Scientist: Which surface of the target does this nanobody cover?

Colleague: A patch of strands and adjoining loops on a DUF3224 domain-containing protein from the Terrabacteria group. None of these binders has been made or assayed, so structures and binding effects alike are predictions.

Scientist: Here are the sequences, numbered sequentially along each chain, without an antibody numbering scheme.

Target: MLGDLIGEEQGRITVQRVLPSEHGLPPSVETTFQASGTLLGVTISDMGTYVGTLRPDGTLYGTGTGVIMSPDGAFASWQGTGVGTLGEGGTVSWRGSIVYLSDSPAFAGLRGVAGAFEWETDQSGKASGKLWAWR

Starting binder: EVQLVESGGGLVQPGRSLTLSCAASGFISSIGVVTWYRQAPGKQRELVAFIVNGQIDYADSVKGRFTISRDNAKNSIYLQMNSLRPEDTALYYCAASNGNNPYLILYPDYWGQGTQVTVSS

Computed backbone of the complex, before any changes:
Amino acid sequence: MLGDLIGEEQGRITVQRVLPSEHGLPPSVETTFQASGTLLGVTISDMGTYVGTLRPDGTLYGTGTGVIMSPDGAFASWQGTGVGTLGEGGTVSWRGSIVYLSDSPAFAGLRGVAGAFEWETDQSGKASGKLWAWR
Amino acid sequence: EVQLVESGGGLVQPGRSLTLSCAASGFISSIGVVTWYRQAPGKQRELVAFIVNGQIDYADSVKGRFTISRDNAKNSIYLQMNSLRPEDTALYYCAASNGNNPYLILYPDYWGQGTQVTVSS
Repeated sequence: MLGDLIGEEQGRITVQRVLPSEHGLPPSVETTFQASGTLLGVTISDMGTYVGTLRPDGTLYGTGTGVIMSPDGAFASWQGTGVGTLGEGGTVSWRGSIVYLSDSPAFAGLRGVAGAFEWETDQSGKASGKLWAWR
Repeated sequence: EVQLVESGGGLVQPGRSLTLSCAASGFISSIGVVTWYRQAPGKQRELVAFIVNGQIDYADSVKGRFTISRDNAKNSIYLQMNSLRPEDTALYYCAASNGNNPYLILYPDYWGQGTQVTVSS
């Protein structure tokens, strides 16, 4: 059951790079971001990098990794995969899944949890995200 | 508004060269993404070349033969096409977008009407 909202983030894209295509265009785009917010009630910073590639049906396929830290030193890493929808001005609306790895007690609630995320980027490079737990 | 007008198409023999030009007018100072697309009869439009944030790349089928460039003083975008082949026959479109977001390669704000290139012996 997809249930609890366990995280929210606001942030910005810091770098975008066009990656060389292997067999023609269109190219993949690598995006790096920084964000802050909450995860399981813990204040966090989140830094990640993901690569989006256009699929034949006109959607983006994306994979990424990142790290999450709290001010008191709690840490988690994540891996995510999703589908993105391009919009006017180069906006992207992402939906996908994310999993975490952490040995920090503050993030014990992530153990065995498959996450569902929303991630939105706008024309100005602002980003926002929400995370639900599938329990 | 930005308007794009392509020119320089025509009928040429295989192995010859053409230069396509795309004149831009309107509010052009914020254009950061420029692309060339082409569409052959009965086929989908395909991306040929782009410039974004100083990064340039080409479709594999034209790499080494085509060169995209931009002259900001003349508000123009060019596609130099060398060693033309019959497979290059297509309607060629110039496209551009405000800003420098790389996803605008795939979602251009502005399109020209196209210029025909025909390569035949």

Each trial is compared with the baseline, the best design so far. What does L104H do in CDR3, where the binder's Leu104 lies against target Gly89 and Gly90?

Colleague: It is expected to reduce affinity, and no reliable binding pose emerges. Glycines leave their backbone exposed, and leucine may cover it better than the more polar histidine.

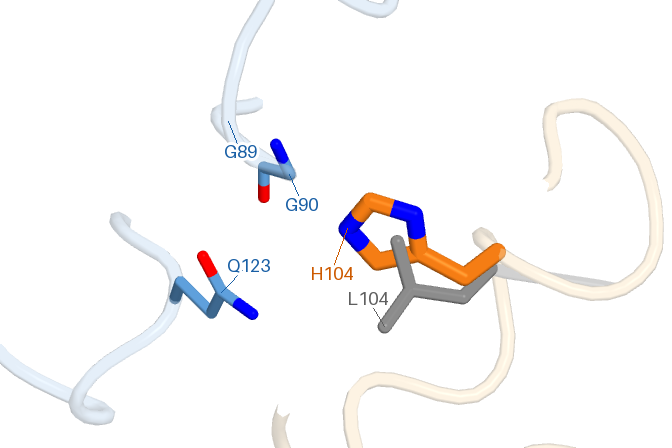
L104H near target Gly89, Gly90 and Gln123, with the old side chain gray, the new one orange and target residues blue. Here and below, any dashes link polar atoms that lie close in one sampled model; the discussion ignores those that don't recur across predictions.

Scientist: In CDR2, Phe50 touches target Val18, Leu25 and Pro27. What about F50Y?

Colleague: This mutation is expected to enhance affinity, and it joins the baseline. Tyr50 keeps target Leu25 and Pro27 but leaves Val18. Binder Ile105 now meets that valine, and binder Asp109 hydrogen-bonds to the backbone of target Gly89. The added hydroxyl may help indirectly, by changing how CDR3 settles.

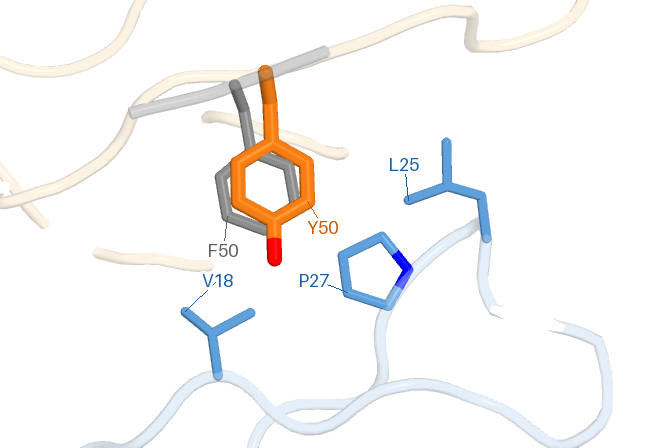
F50Y with target Val18, Leu25 and Pro27.

Scientist: Leu106 in CDR3 rests on target Leu54. How does L106F fare?

Colleague: Predicted affinity is about the same, so leucine stays. The ring reaches target Pro26, Pro27, Leu54, Leu60 and Leu86, and binder Asp60 meets target His23. However, binder Ile105 loses target Val18 and Pro27, and binder Leu47 loses target Pro26. The gains and losses plausibly cancel.

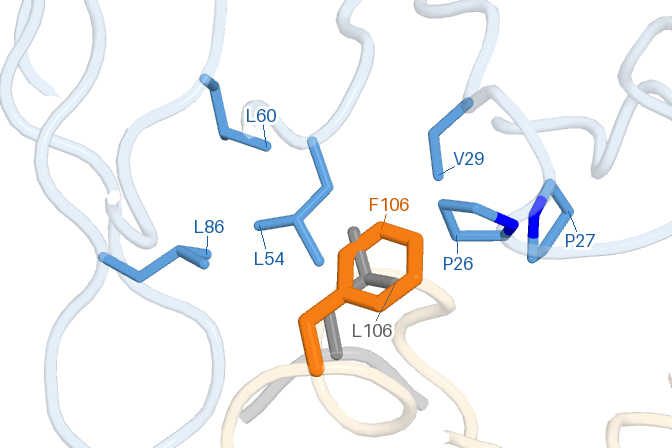
L106F among target Pro26, Pro27, Val29, Leu54, Leu60 and Leu86.

Scientist: And L106R, replacing that same leucine beside target Leu54?

Colleague: Arginine is expected to reduce affinity sharply. The binder has no dependable pose, perhaps because burying a charge among the target's leucines and prolines is costly.

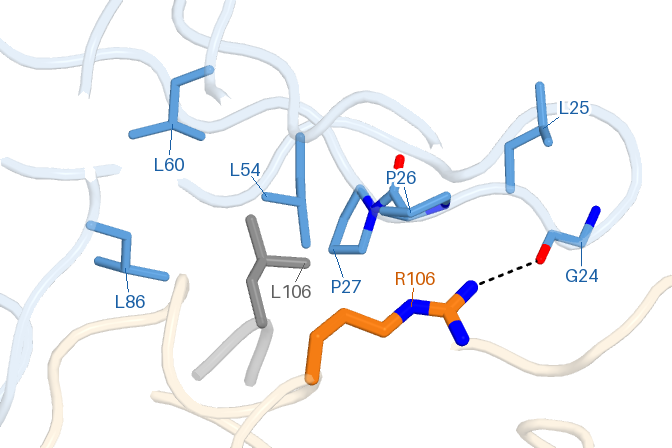
L106R with target Gly24, Leu25, Pro26, Pro27, Leu54, Leu60 and Leu86.

Scientist: Ile28 in CDR1 makes no consistent contact with the target. What follows from I28T?

Colleague: It is expected to enhance affinity and is carried forward with F50Y. Thr28 makes no lasting contact either, so the interface does not explain the gain.

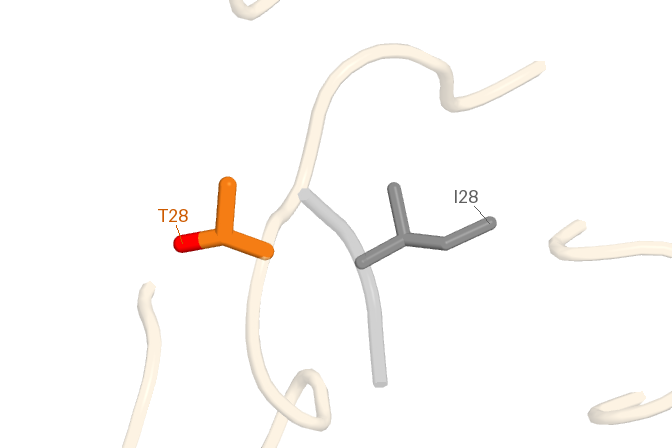
I28T, with the old binder superimposed on the new pose and no target residue near enough to draw.

Scientist: Binder Ile105 sits against target Val18 and Pro27. What happens with I105A?

Colleague: A large reduction in affinity is expected, and the binder cannot be placed with confidence. Alanine's methyl group is probably too short to span those two nonpolar residues.

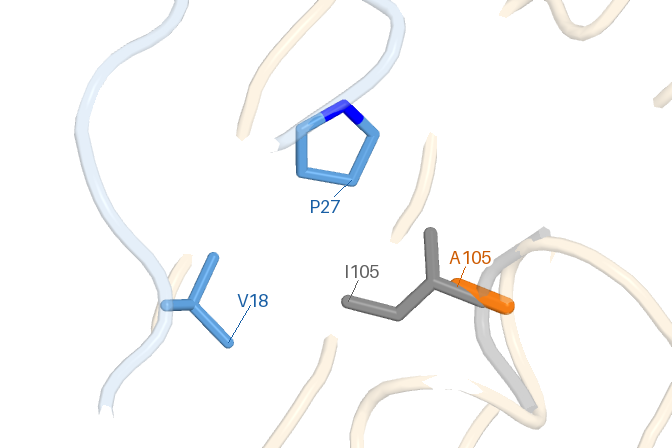
I105A beside target Val18 and Pro27.

Scientist: Tyr103 in CDR3 contacts target Val29, Leu60, Leu86, Gly90 and Val92. How about Y103V?

Colleague: That is expected to reduce affinity greatly, leaving no trustworthy pose. Valine is hydrophobic, but it presumably cannot fill the space that the broad aromatic ring occupies.

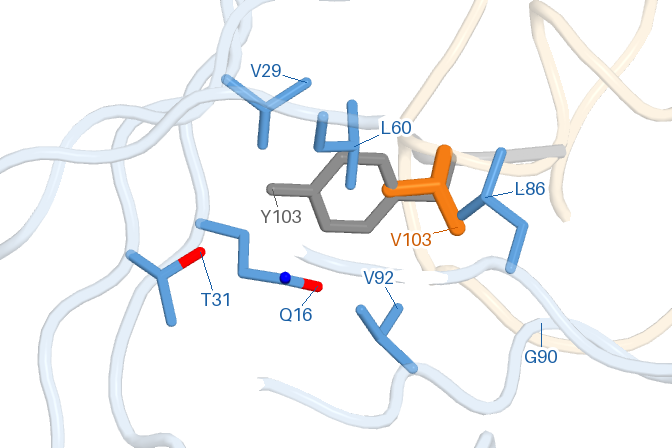
Y103V with target Gln16, Val29, Thr31, Leu60, Leu86, Gly90 and Val92.

Scientist: Asp57 in CDR2 leans on target Leu25. What does D57T do?

Colleague: It is expected to reduce affinity markedly. Thr57 holds no stable contact. Although binder Leu106 gains target Pro27, binder Ile105 loses it, and binder Leu47 and Tyr50 both lose target Leu25. Aspartate may help seat that target loop against several binder residues at once.

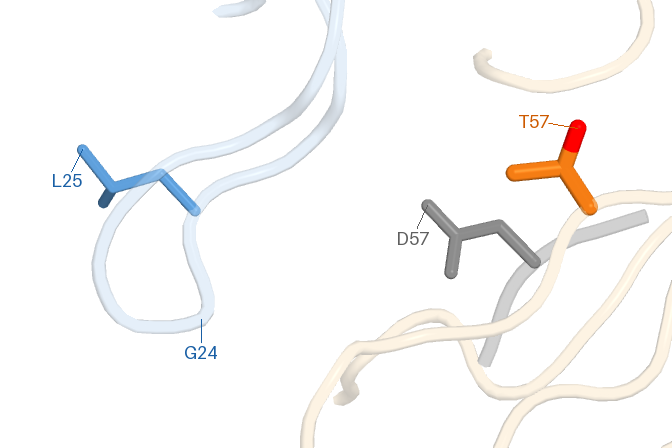
D57T beside target Gly24 and Leu25.

Scientist: Binder Leu104 still covers target Gly89 and Gly90. What does L104H do on the present baseline?

Colleague: Here the expected reduction in affinity is large. His104 only grazes target Gly90, which suggests that histidine fits this glycine turn less closely than leucine.

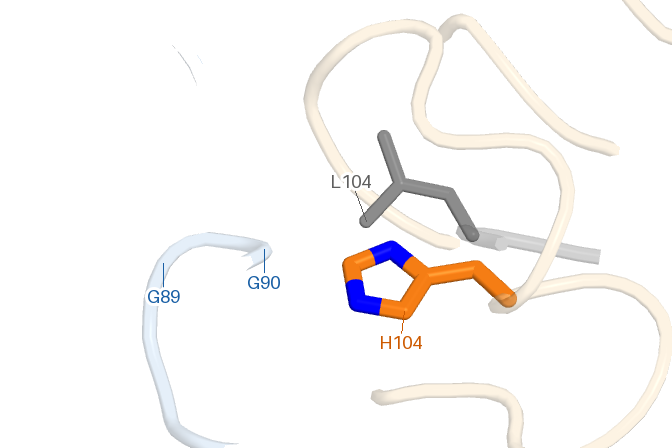
L104H beside target Gly89 and Gly90.

Scientist: Y103K replaces the binder tyrosine that touches target Val29, Leu60, Leu86, Gly90 and Val92. How does that trial go?

Colleague: Lysine is expected to reduce affinity severely, and no convincing pose is found. A flexible, charged chain seems poorly matched to this nonpolar patch. Taken with valine, it suggests that both bulk and hydrophobic surface matter.

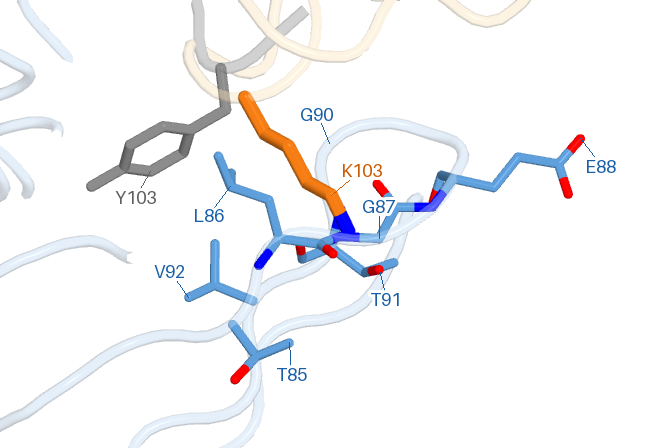
Y103K, superimposed on the earlier design's pose, with target Thr85, Leu86, Gly87, Glu88, Gly90, Thr91 and Val92.

Scientist: In this baseline, binder Leu106 touches target Pro26 and Leu54. What about L106V?

Colleague: It is expected to reduce affinity. Val106 keeps both contacts, while binder Tyr50 gains target Val18 and binder Tyr107 gains target Glu88. But binder Asp109 loses its hydrogen bond to target Gly89. The shorter side chain may force CDR3 to shift to reach the same partners.

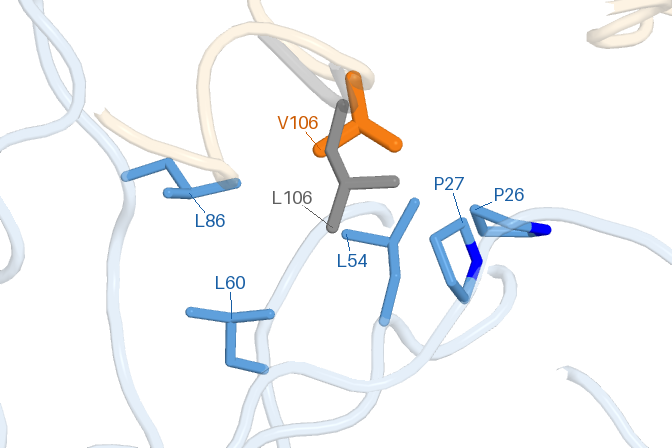
L106V among target Pro26, Pro27, Leu54, Leu60 and Leu86.

Scientist: Binder Tyr50 rests against target Leu25. What comes of Y50P?

Colleague: A steep reduction in affinity is expected, with the pose left uncertain. Proline removes both the aromatic ring and a backbone hydrogen-bond donor, so it may distort the binder as well as forfeit the contact.

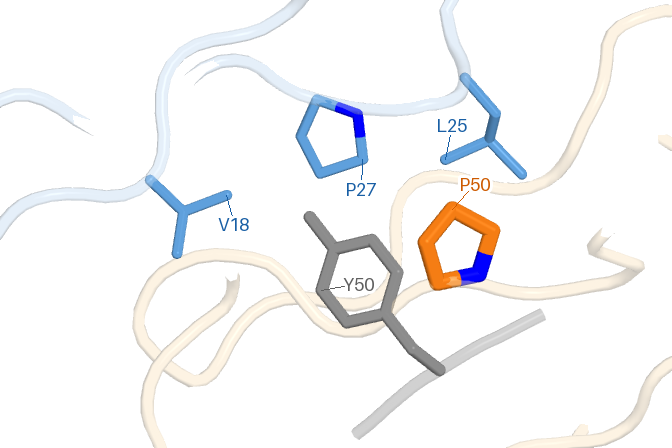
Y50P, superimposed on the earlier design's pose, with target Val18, Leu25 and Pro27.

Scientist: And L106N, at the binder leucine touching target Pro26 and Leu54?

Colleague: Asparagine is expected to reduce affinity strongly. It retains only target Leu54, though binder Asp60 picks up target His23. Since asparagine is roughly leucine's shape, its polarity is the likely problem.

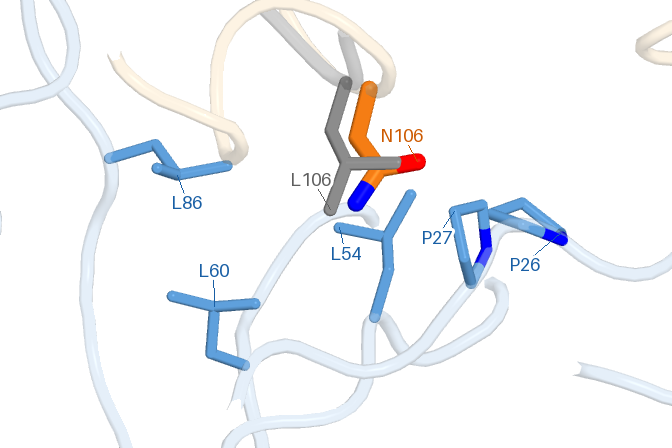
L106N among target Pro26, Pro27, Leu54, Leu60 and Leu86.

Scientist: Val52 in CDR2 just brushes target Val18. What does V52K do?

Colleague: It is expected to enhance affinity and enters the baseline. Lys52 lies against target Val18, which binder Pro102 gives up. Binder Gln44 gains a hydrogen bond to the backbone of target Pro56, and binder Leu106 reaches target Pro27. Lysine's long hydrocarbon stem may supply reach that valine lacks, while its charged tip could stay in water.

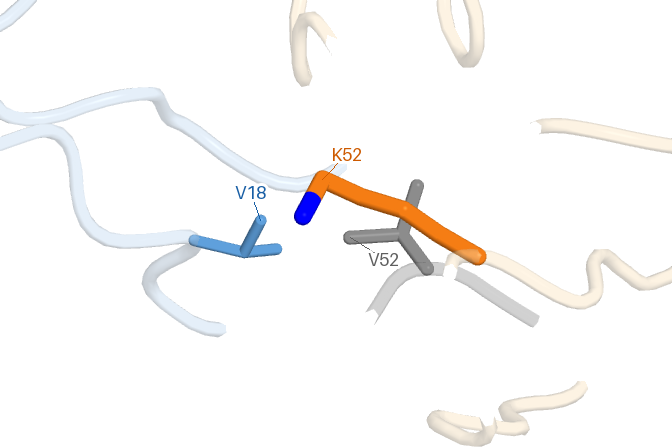
V52K beside target Val18.

Scientist: Binder Ile105 still contacts target Val18 and Pro27. How does I105T fare?

Colleague: It is expected to reduce affinity substantially, and no clear pose remains. Threonine branches like isoleucine but is smaller and polar. As with alanine, the likely cost is lost hydrophobic surface.

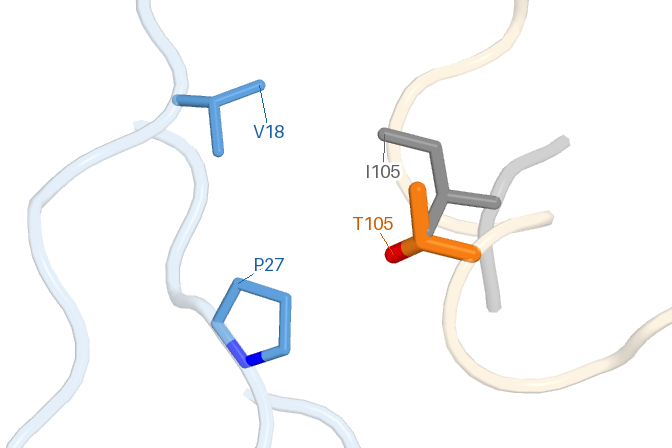
I105T beside target Val18 and Pro27.

Scientist: Which design ranks highest overall?

Colleague: The one carrying F50Y+I28T+V52K. It is expected to enhance affinity greatly over the start, and its interface is predicted with confidence.

Final binder: EVQLVESGGGLVQPGRSLTLSCAASGFTSSIGVVTWYRQAPGKQRELVAYIKNGQIDYADSVKGRFTISRDNAKNSIYLQMNSLRPEDTALYYCAASNGNNPYLILYPDYWGQGTQVTVSS

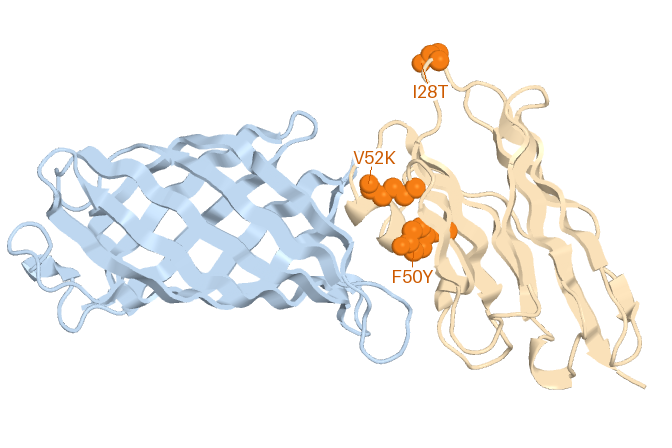
The whole final complex, with the target pale blue, the binder pale orange and the side chains changed by F50Y+I28T+V52K as orange spheres.

Scientist: So what does this target want from a binder?

Colleague: The predictions favor a hydrophobic stretch in CDR3. Binder Tyr103 supplies a large ring against target Val29, Leu60, Leu86 and Val92. Binder Leu104 covers target Gly89 and Gly90, and binder Ile105 bridges target Val18 and Pro27. Binder position 106 takes leucine or phenylalanine against target Leu54.

In CDR2, they favor Tyr50 and Asp57 against target Leu25, and Lys52 reaching target Val18. Threonine is preferred at binder position 28, for reasons the contacts leave open. Binder Gln44, Asn101 and Asp109 make modelled hydrogen bonds to the target backbone, though no trial mutates them.

They disfavor smaller, more polar or charged replacements at binder positions 103, 105 and 106, along with histidine at 104, threonine at 57 and proline at 50.